Client: The target is a bacterial GatB/YqeY domain-containing protein.

Target sequence: MSLLERVQKDMVSAMKAKEELRLNAIRMIKAALLKHKADTMQEADEAAEMKILSSLIKQRRESADMFRKGGREDQALKEEAELKLIEGYMPAAAGEEEIERAIEAAMAETGITSLKQMGVVMKAAQAKLAGKRVDGKAMSEKVRSKLS

Starting minibinder: VSDRLTLAEALEIVDEIAGDDEQDGRELLRAWIAMGGRLTRAQAREELREFAAERRERERERQ

Predicted complex (target, then binder):
């Protein structure tokens, strides 16, 4: 089932249950997918779906941080609530052990032991985690600690 | 003169334009962040008002 099909199905459910915040999050995802189709003349593939969801999440994280810095706690909390609802559409997150094994396999495959080539290790490890959501900051911290 | 928008100023403009519409306010701040914070106070008011008007028009067309 595509992300658009899933979102359209969930929109009906959210309307029936009168879940306003959830409905707003779903509407934002649908709008982004339709904009992608209008901009590219193509349906979003799996990679584009993940990129779109990641962008929406990043926007809400940034605005939540800004609202908090500006003393707007209740607006920040609403941004974070929408963020979590959007995260529910992401592919499963890679586990800690799964990330660790991918990094070790990438280091073994590339033979890289230097921080100067950290980007190559990062790219190789990310390829081994294809189809999973990976926290880039957490992964970069693990790679950096192993390439000391 | 340095008239670049600070966060405090951006929130004032957002409140001014959105009023009591909480969803508009959150969308306006996200739009300001996307603009990269490069705007002067006058430019930001103009851009954010245009953004809000377009959004409200789109919502009315759905009714």
């Amino acid at each position: 089932m595509s992300l658009l099909e899933r979102v359209q199905k969930d929109m009906v459910s959210a309307m029936k249950a009168k879940e306003e915040l959830r409905l707003n999050a779903i509407r934002m995802i649908k709008a982004a997918l339709l904009k992608h189709k209008a901009d590219t003349m193509q349906e979003a593939d799996e990679a584009a779906e993940m990129k779109i969801l990641s962008s929406l999440i990043k926007q809400r994280r940034e605005s939540a941080d800004m609202f908090r810095k500006g003393g707007r706690e209740d607006q920040a909390l609403k941004e974070e609530a929408e963020l979590k609802l959007i995260e529910g559409y992401m592919p499963a997150a890679a586990g800690e052990e799964e990330i660790e094994r991918a990094i070790e396999a990438a280091m073994a495959e590339t033979g890289i032991t230097s921080l100067k080539q950290m980007g190559v290790v990062m790219k190789a490890a990310q390829a081994k985690l294809a189809g999973k959501r990976v926290d880039g900051k957490a992964m970069s911290e693990k790679v950096r600690s192993k390439l000391s | 003169v340095s008239d670049r928008l600070t966060l405090a100023e951006a929130l004032e403009i957002v409140d001014e334009i959105a009023g009591d519409d909480e969803q508009d306010g959150r969308e306006l701040l996200r739009a300001w962040i996307a603009m990269g914070g490069r705007l002067t106070r006058a430019q930001a008011r103009e851009e954010l008002r245009e953004f809000a008007a377009e959004r409200r028009e789109r919502e009315r067309e759905r009714q």

Consultant: Nothing here has been made or tested; all structures and binding outcomes are predictions.

Client: For the first round, should R30Y bind the target worse than the starting design?

Consultant: Yes, it is predicted to bind worse. Arg30, in the binder's second helix, lies against target Gln59 and Arg60 and forms a salt bridge with target Glu79. Tyrosine has no reliable placement in the model. Losing the bridge probably costs more than is gained by removing a positive charge beside Arg60.

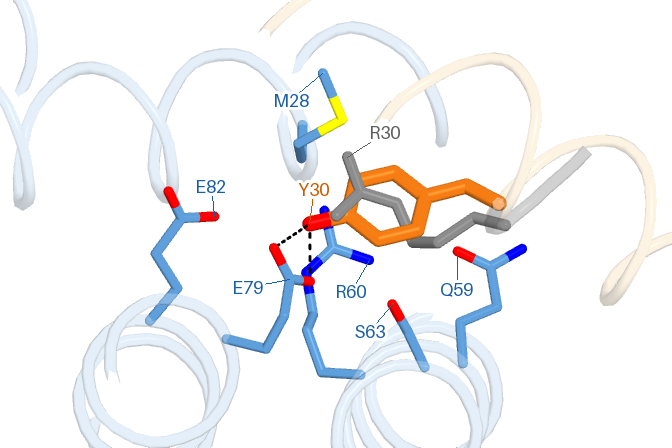
R30Y is shown near target Gln59, Arg60 and Glu79, with the old side chain gray, the new one orange and target residues blue. Only one of the repeated predictions is pictured each time, with dashes for its possible hydrogen bonds; some don't hold up in repeat predictions, and the text doesn't count them.

Client: Does binding survive L29R intact?

Consultant: No, it is predicted to weaken sharply. Leu29, also in the binder's second helix, rests against target Ser63 and Phe67. With arginine, the complex cannot be modelled confidently. A long, charged side chain is probably a poor substitute for leucine against that aromatic ring.

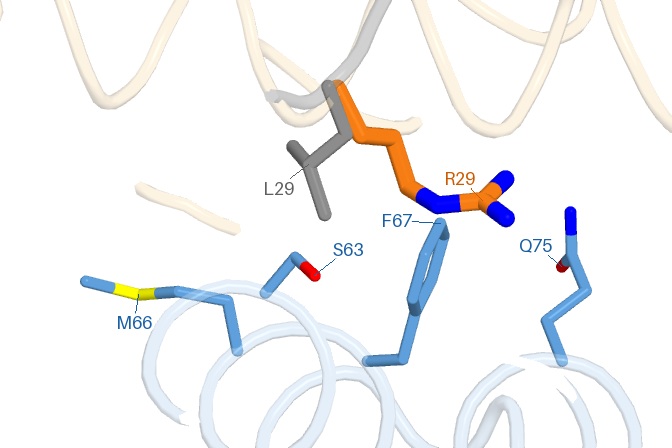
L29R is overlaid on the earlier pose, near target Ser63, Met66 and Phe67.

Client: What would you expect R26H to do to binding strength, if anything?

Consultant: I would expect it to weaken binding greatly. Binder Arg26 reaches from the second helix along target Phe67 and Lys78, and forms salt bridges with Glu79 and Glu82. The histidine variant has no dependable binding arrangement, plausibly because histidine is shorter and mostly uncharged.

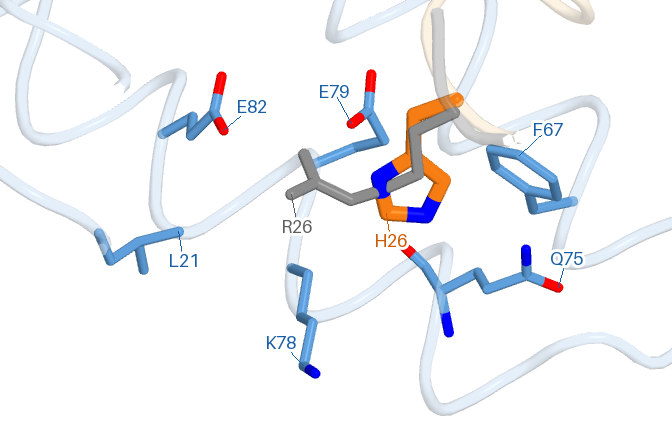
R26H is overlaid on the earlier pose, near target Phe67, Lys78, Glu79 and Glu82.

Client: How does D3R compare with the parent sequence, the best design so far?

Consultant: It is predicted to outperform the parent and takes its place. Position 3 is in a loop near the binder's N-terminus, where neither aspartate nor arginine keeps steady contact with the target. The mutation reverses a charge, but the contacts do not explain the gain.

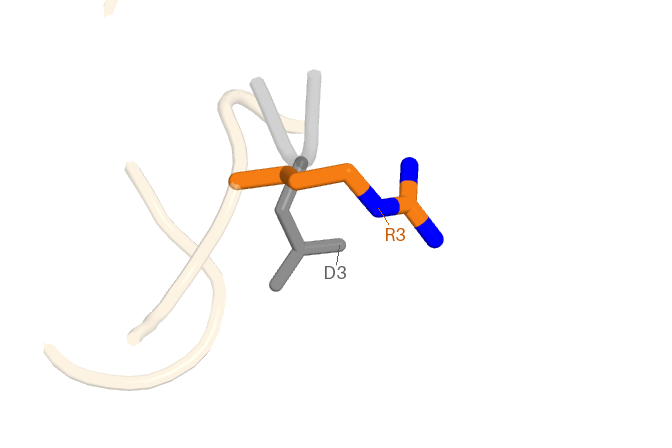
D3R is shown with the old binder overlaid on the new pose and no target residue close enough to draw.

Client: Could you help me understand how R30K affects recognition of the target?

Consultant: Predicted recognition suffers. In this parent, binder Arg30 forms salt bridges with target Glu79 and Glu82. Lysine keeps the Glu79 bridge and still sits near target Arg60, but loses Glu82, while binder Gln23 leaves target Asn24. Together with the tyrosine result, this suggests that arginine's reach and broad charged tip suit the site.

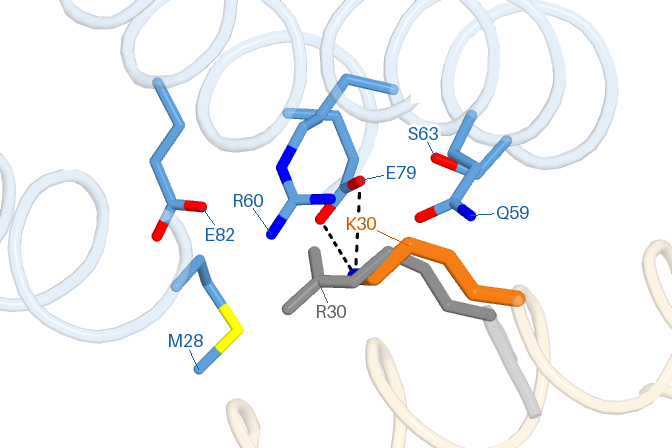
R30K is shown near target Arg60, Glu79 and Glu82.

Client: Should I33A bind worse than the parent sequence?

Consultant: Yes, the prediction is for weaker binding. Ile33, in the binder's second helix, covers target Glu62, Ser63 and Met66. Alanine reaches only Met66, so the loss probably reflects too little nonpolar bulk to cover that patch.

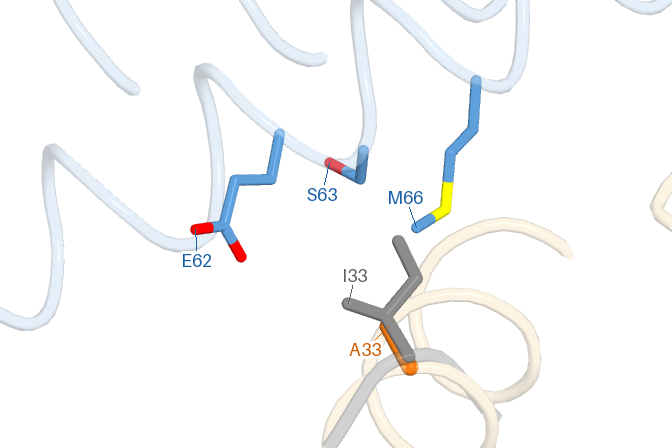
I33A is shown near target Glu62, Ser63 and Met66.

Client: Does binding come through R26I intact?

Consultant: No, modelled binding falls steeply, and the binder's placement becomes uncertain. Isoleucine is hydrophobic enough to suit target Phe67, but cannot replace the salt bridges from binder Arg26 to target Glu79 and Glu82. As with histidine, the likely problem is the absence of a long side chain ending in positive charge.

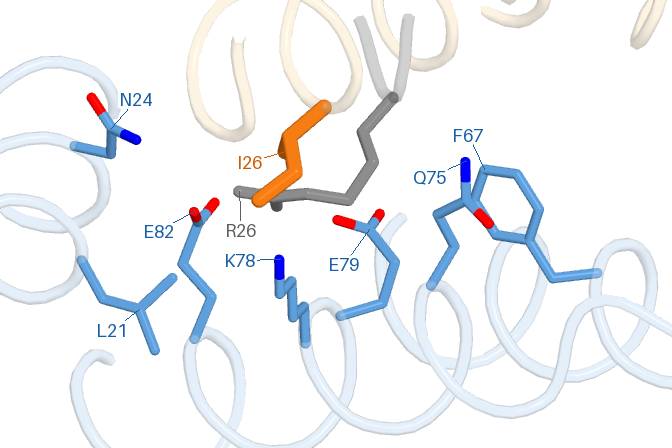
R26I is overlaid on the earlier pose, near target Phe67, Glu79 and Glu82.

Client: What, if anything, would you expect R58F to do to binding?

Consultant: It probably strengthens binding, and it joins D3R in the parent sequence. Arg58, in the binder's third helix, lies against target Arg27, bringing like charges together. Phenylalanine keeps that contact without the repulsion and also reaches target Met11, which may explain the gain. Elsewhere, binder Glu54 gains a salt bridge with target Arg27, binder Glu27 meets target Met28, and binder Arg30 meets target Gln59.

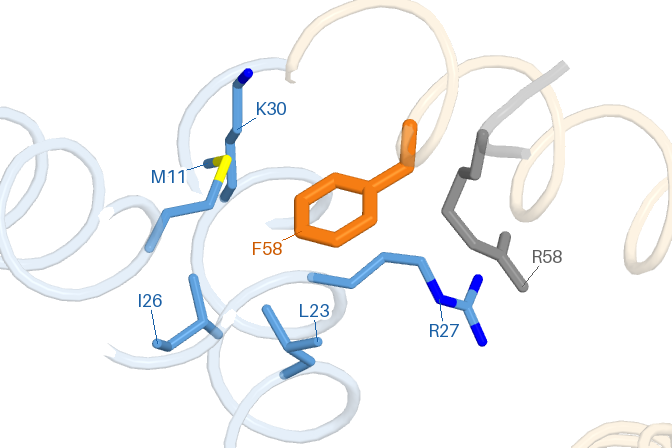
R58F is shown near target Met11, Leu23, Ile26 and Arg27.

Client: How do you rate E47K against the parent sequence?

Consultant: It is predicted to roughly match the parent, which stays unchanged. Neither glutamate nor lysine at this position in the binder's third helix touches the target consistently, which may be why the charge reversal is tolerated. Binder Arg26 loses contact with target Gln75 at no apparent cost.

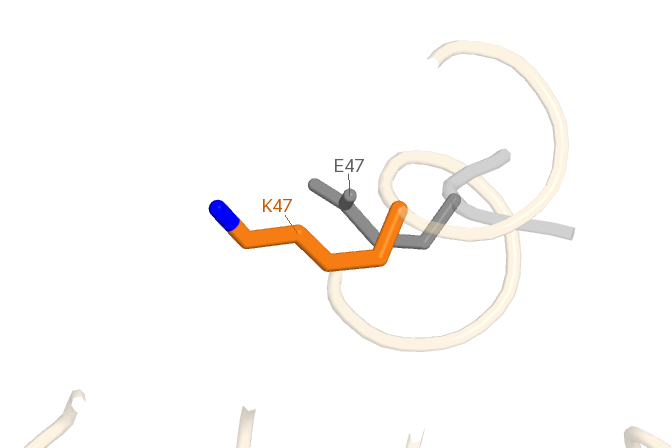
E47K is shown with no target residue close enough to draw.

Client: What effect does E54D have on how well the binder recognises the target?

Consultant: Recognition looks essentially the same in the prediction, so Glu54 stays. From the binder's third helix, it forms a salt bridge with target Arg27, which the shorter aspartate only grazes. Binder Leu7 meanwhile gains contact with target Lys69. That salt bridge appears dispensable.

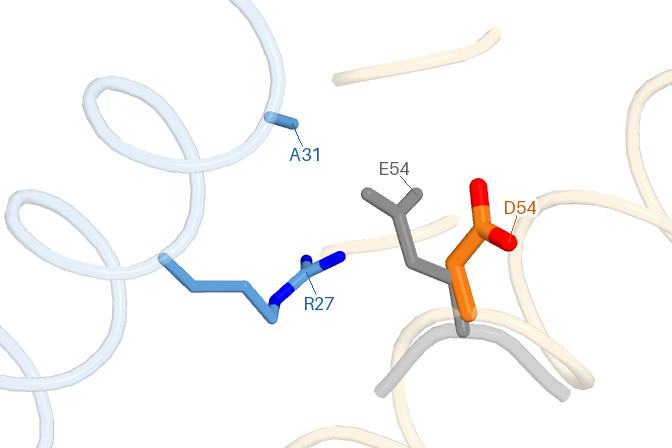
E54D is shown near target Arg27 and Ala31.

Client: Should F58H bind worse than the parent sequence?

Consultant: Yes, much worse, according to the prediction. Binder Phe58 touches target Met11 and Arg27, whereas histidine keeps only Arg27. Binder Glu54 and Arg55 also lose their hold on that arginine, binder Arg62 comes near its like charge, and binder Arg30 leaves target Gln59. Since both arginine and histidine trail phenylalanine, the site seems to prefer a nonpolar side chain.

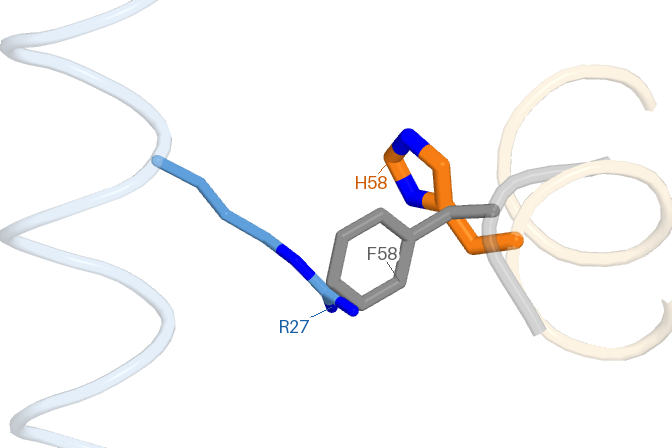
F58H is shown near target Arg27, with the old binder overlaid on the new pose.

Client: Does binding hold up with Q23L?

Consultant: No, a large loss is predicted. Gln23, in the binder's second helix, lies against target Asn24, while leucine finds no steady partner. Binder Leu7 gains target Lys69, but binder Val14 leaves target Phe67, binder Glu27 leaves target Met28, and binder Glu22 loses its bridge to target Lys78. Glutamine's polar amide may help seat the helix in a way leucine cannot.

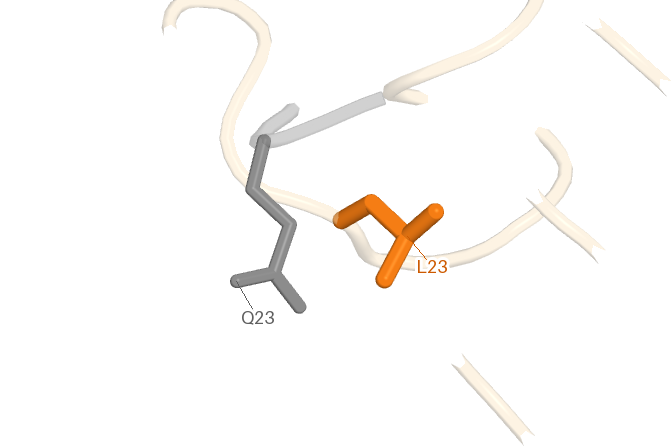
Q23L is shown with the old binder overlaid on the new pose and no target residue close enough to draw.

Client: What would you expect from W32F in terms of binding strength?

Consultant: I would expect much weaker binding. Trp32, in the binder's second helix, only brushes target Met66, and phenylalanine actually makes fuller contact, so the local change does not explain the loss. Elsewhere, contacts with target Phe67, Met28 and Gln59 drop away, and binder Glu22 and Arg62 approach like charges on target Asp74 and Arg27. Tryptophan may support the binder's own shape, though that is an inference.

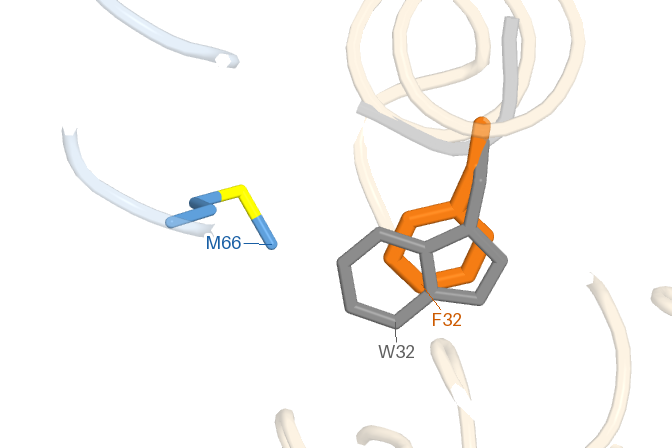
W32F is shown near target Met66.

Client: How does R62A fare against the parent sequence?

Consultant: It is predicted to do better and is carried forward. Arg62, at the end of the binder's third helix, touches target Met15; alanine touches target Met11 instead. Binder Phe58 now also reaches target Leu23 and Ile26, and binder Gln23 hydrogen-bonds to target Arg27, although binder Arg30 gives up its bridge to target Glu82. Removing a bulky, charged side chain may let the helix settle against this hydrophobic patch.

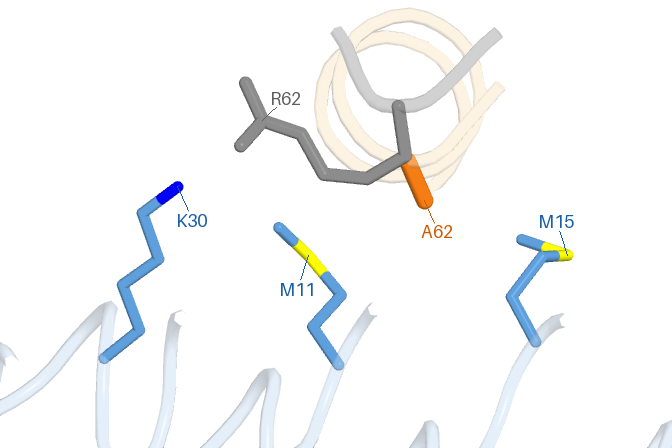
R62A is shown near target Met11, Met15 and Lys30.

Client: Could you explain what D15G does to recognition?

Consultant: Recognition is predicted to suffer badly. Asp15, in the binder's first helix, forms a salt bridge with Arg72 in a target loop, and glycine makes no lasting contact. Other contacts with target Phe67, Arg27 and Gln75 disappear, and like charges draw close around target Asp74 and Lys78. The missing bridge is a likely cause, though glycine may also loosen the helix.

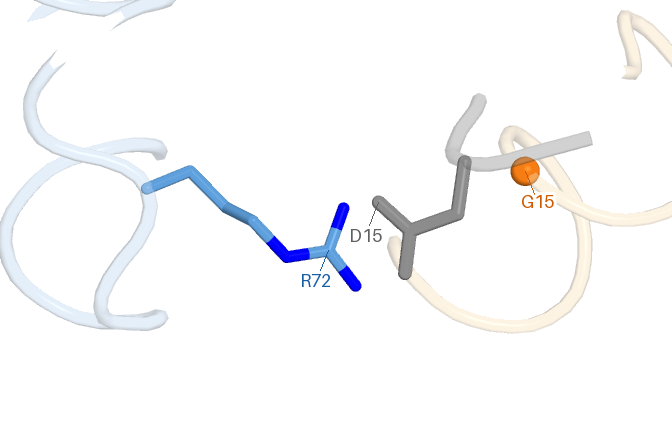
D15G is shown near target Arg72.

Client: Should E22D bind worse than the parent sequence?

Consultant: Yes, it is predicted to be far worse. Glu22, in the binder's second helix, lies along target Lys78 and forms a salt bridge with it. With aspartate, the model cannot place the binder with confidence. The charge is unchanged, so shorter reach or aspartate's poorer fit in a helix may be responsible.

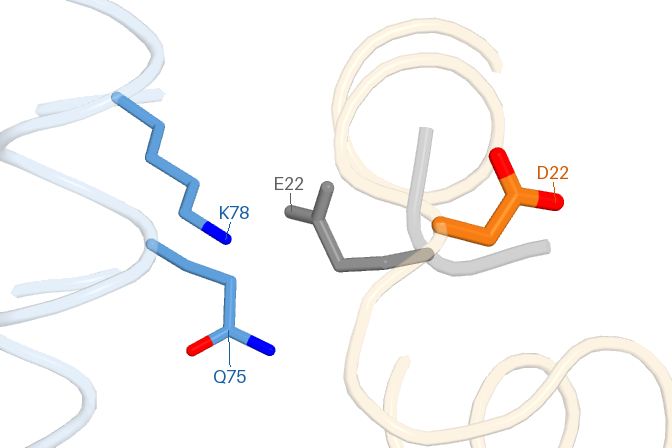
E22D is overlaid on the earlier pose, near target Gln75 and Lys78.

Client: Which design comes out best overall?

Consultant: The one carrying D3R+R58F+R62A. It is predicted to bind far better than the starting design, with a confidently modelled interface.

Final sequence: VSRRLTLAEALEIVDEIAGDDEQDGRELLRAWIAMGGRLTRAQAREELREFAAERREFEREAQ

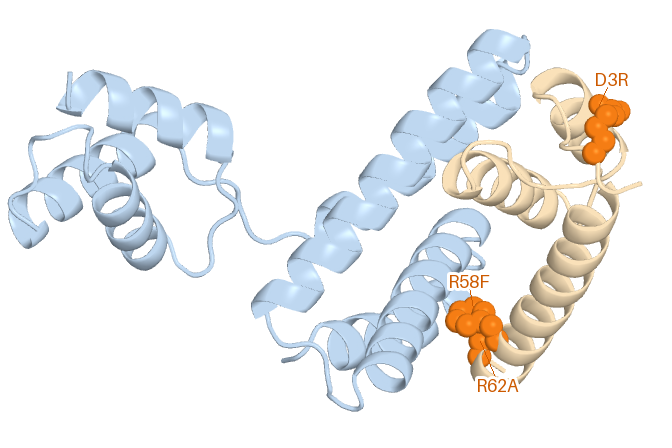
The final complex shows the target in pale blue and the binder in pale orange, with side chains that differ from the start as orange spheres.

Client: What does this target want from a binder?

Consultant: The predictions favor nonpolar side chains over two patches. Binder Leu29 and Ile33, with Leu7, Leu11 and Val14 from the first helix, cover the surface around target Met66 and Phe67. Binder Phe58 and a small Ala62 fit the region around target Met11, with the ring extending to target Leu23, Ile26 and Arg27.

Around these patches, they favor complementary charges with enough reach: binder Arg26 and Arg30 facing the acidic site at target Glu79 and Glu82, binder Glu22 facing target Lys78, and binder Asp15 facing target Arg72. Polar Gln23 is preferred beside target Asn24 and Arg27. Binder Trp32 and Arg3 are also favored, for reasons the contacts leave open, while positions 47 and 54 tolerate the mutations tried.

The predictions argue against shortening or neutralizing the charged anchors at binder positions 15, 22, 26 and 30, putting charge at 29, shrinking 33, or placing a polar or positive side chain at 58 beside target Arg27.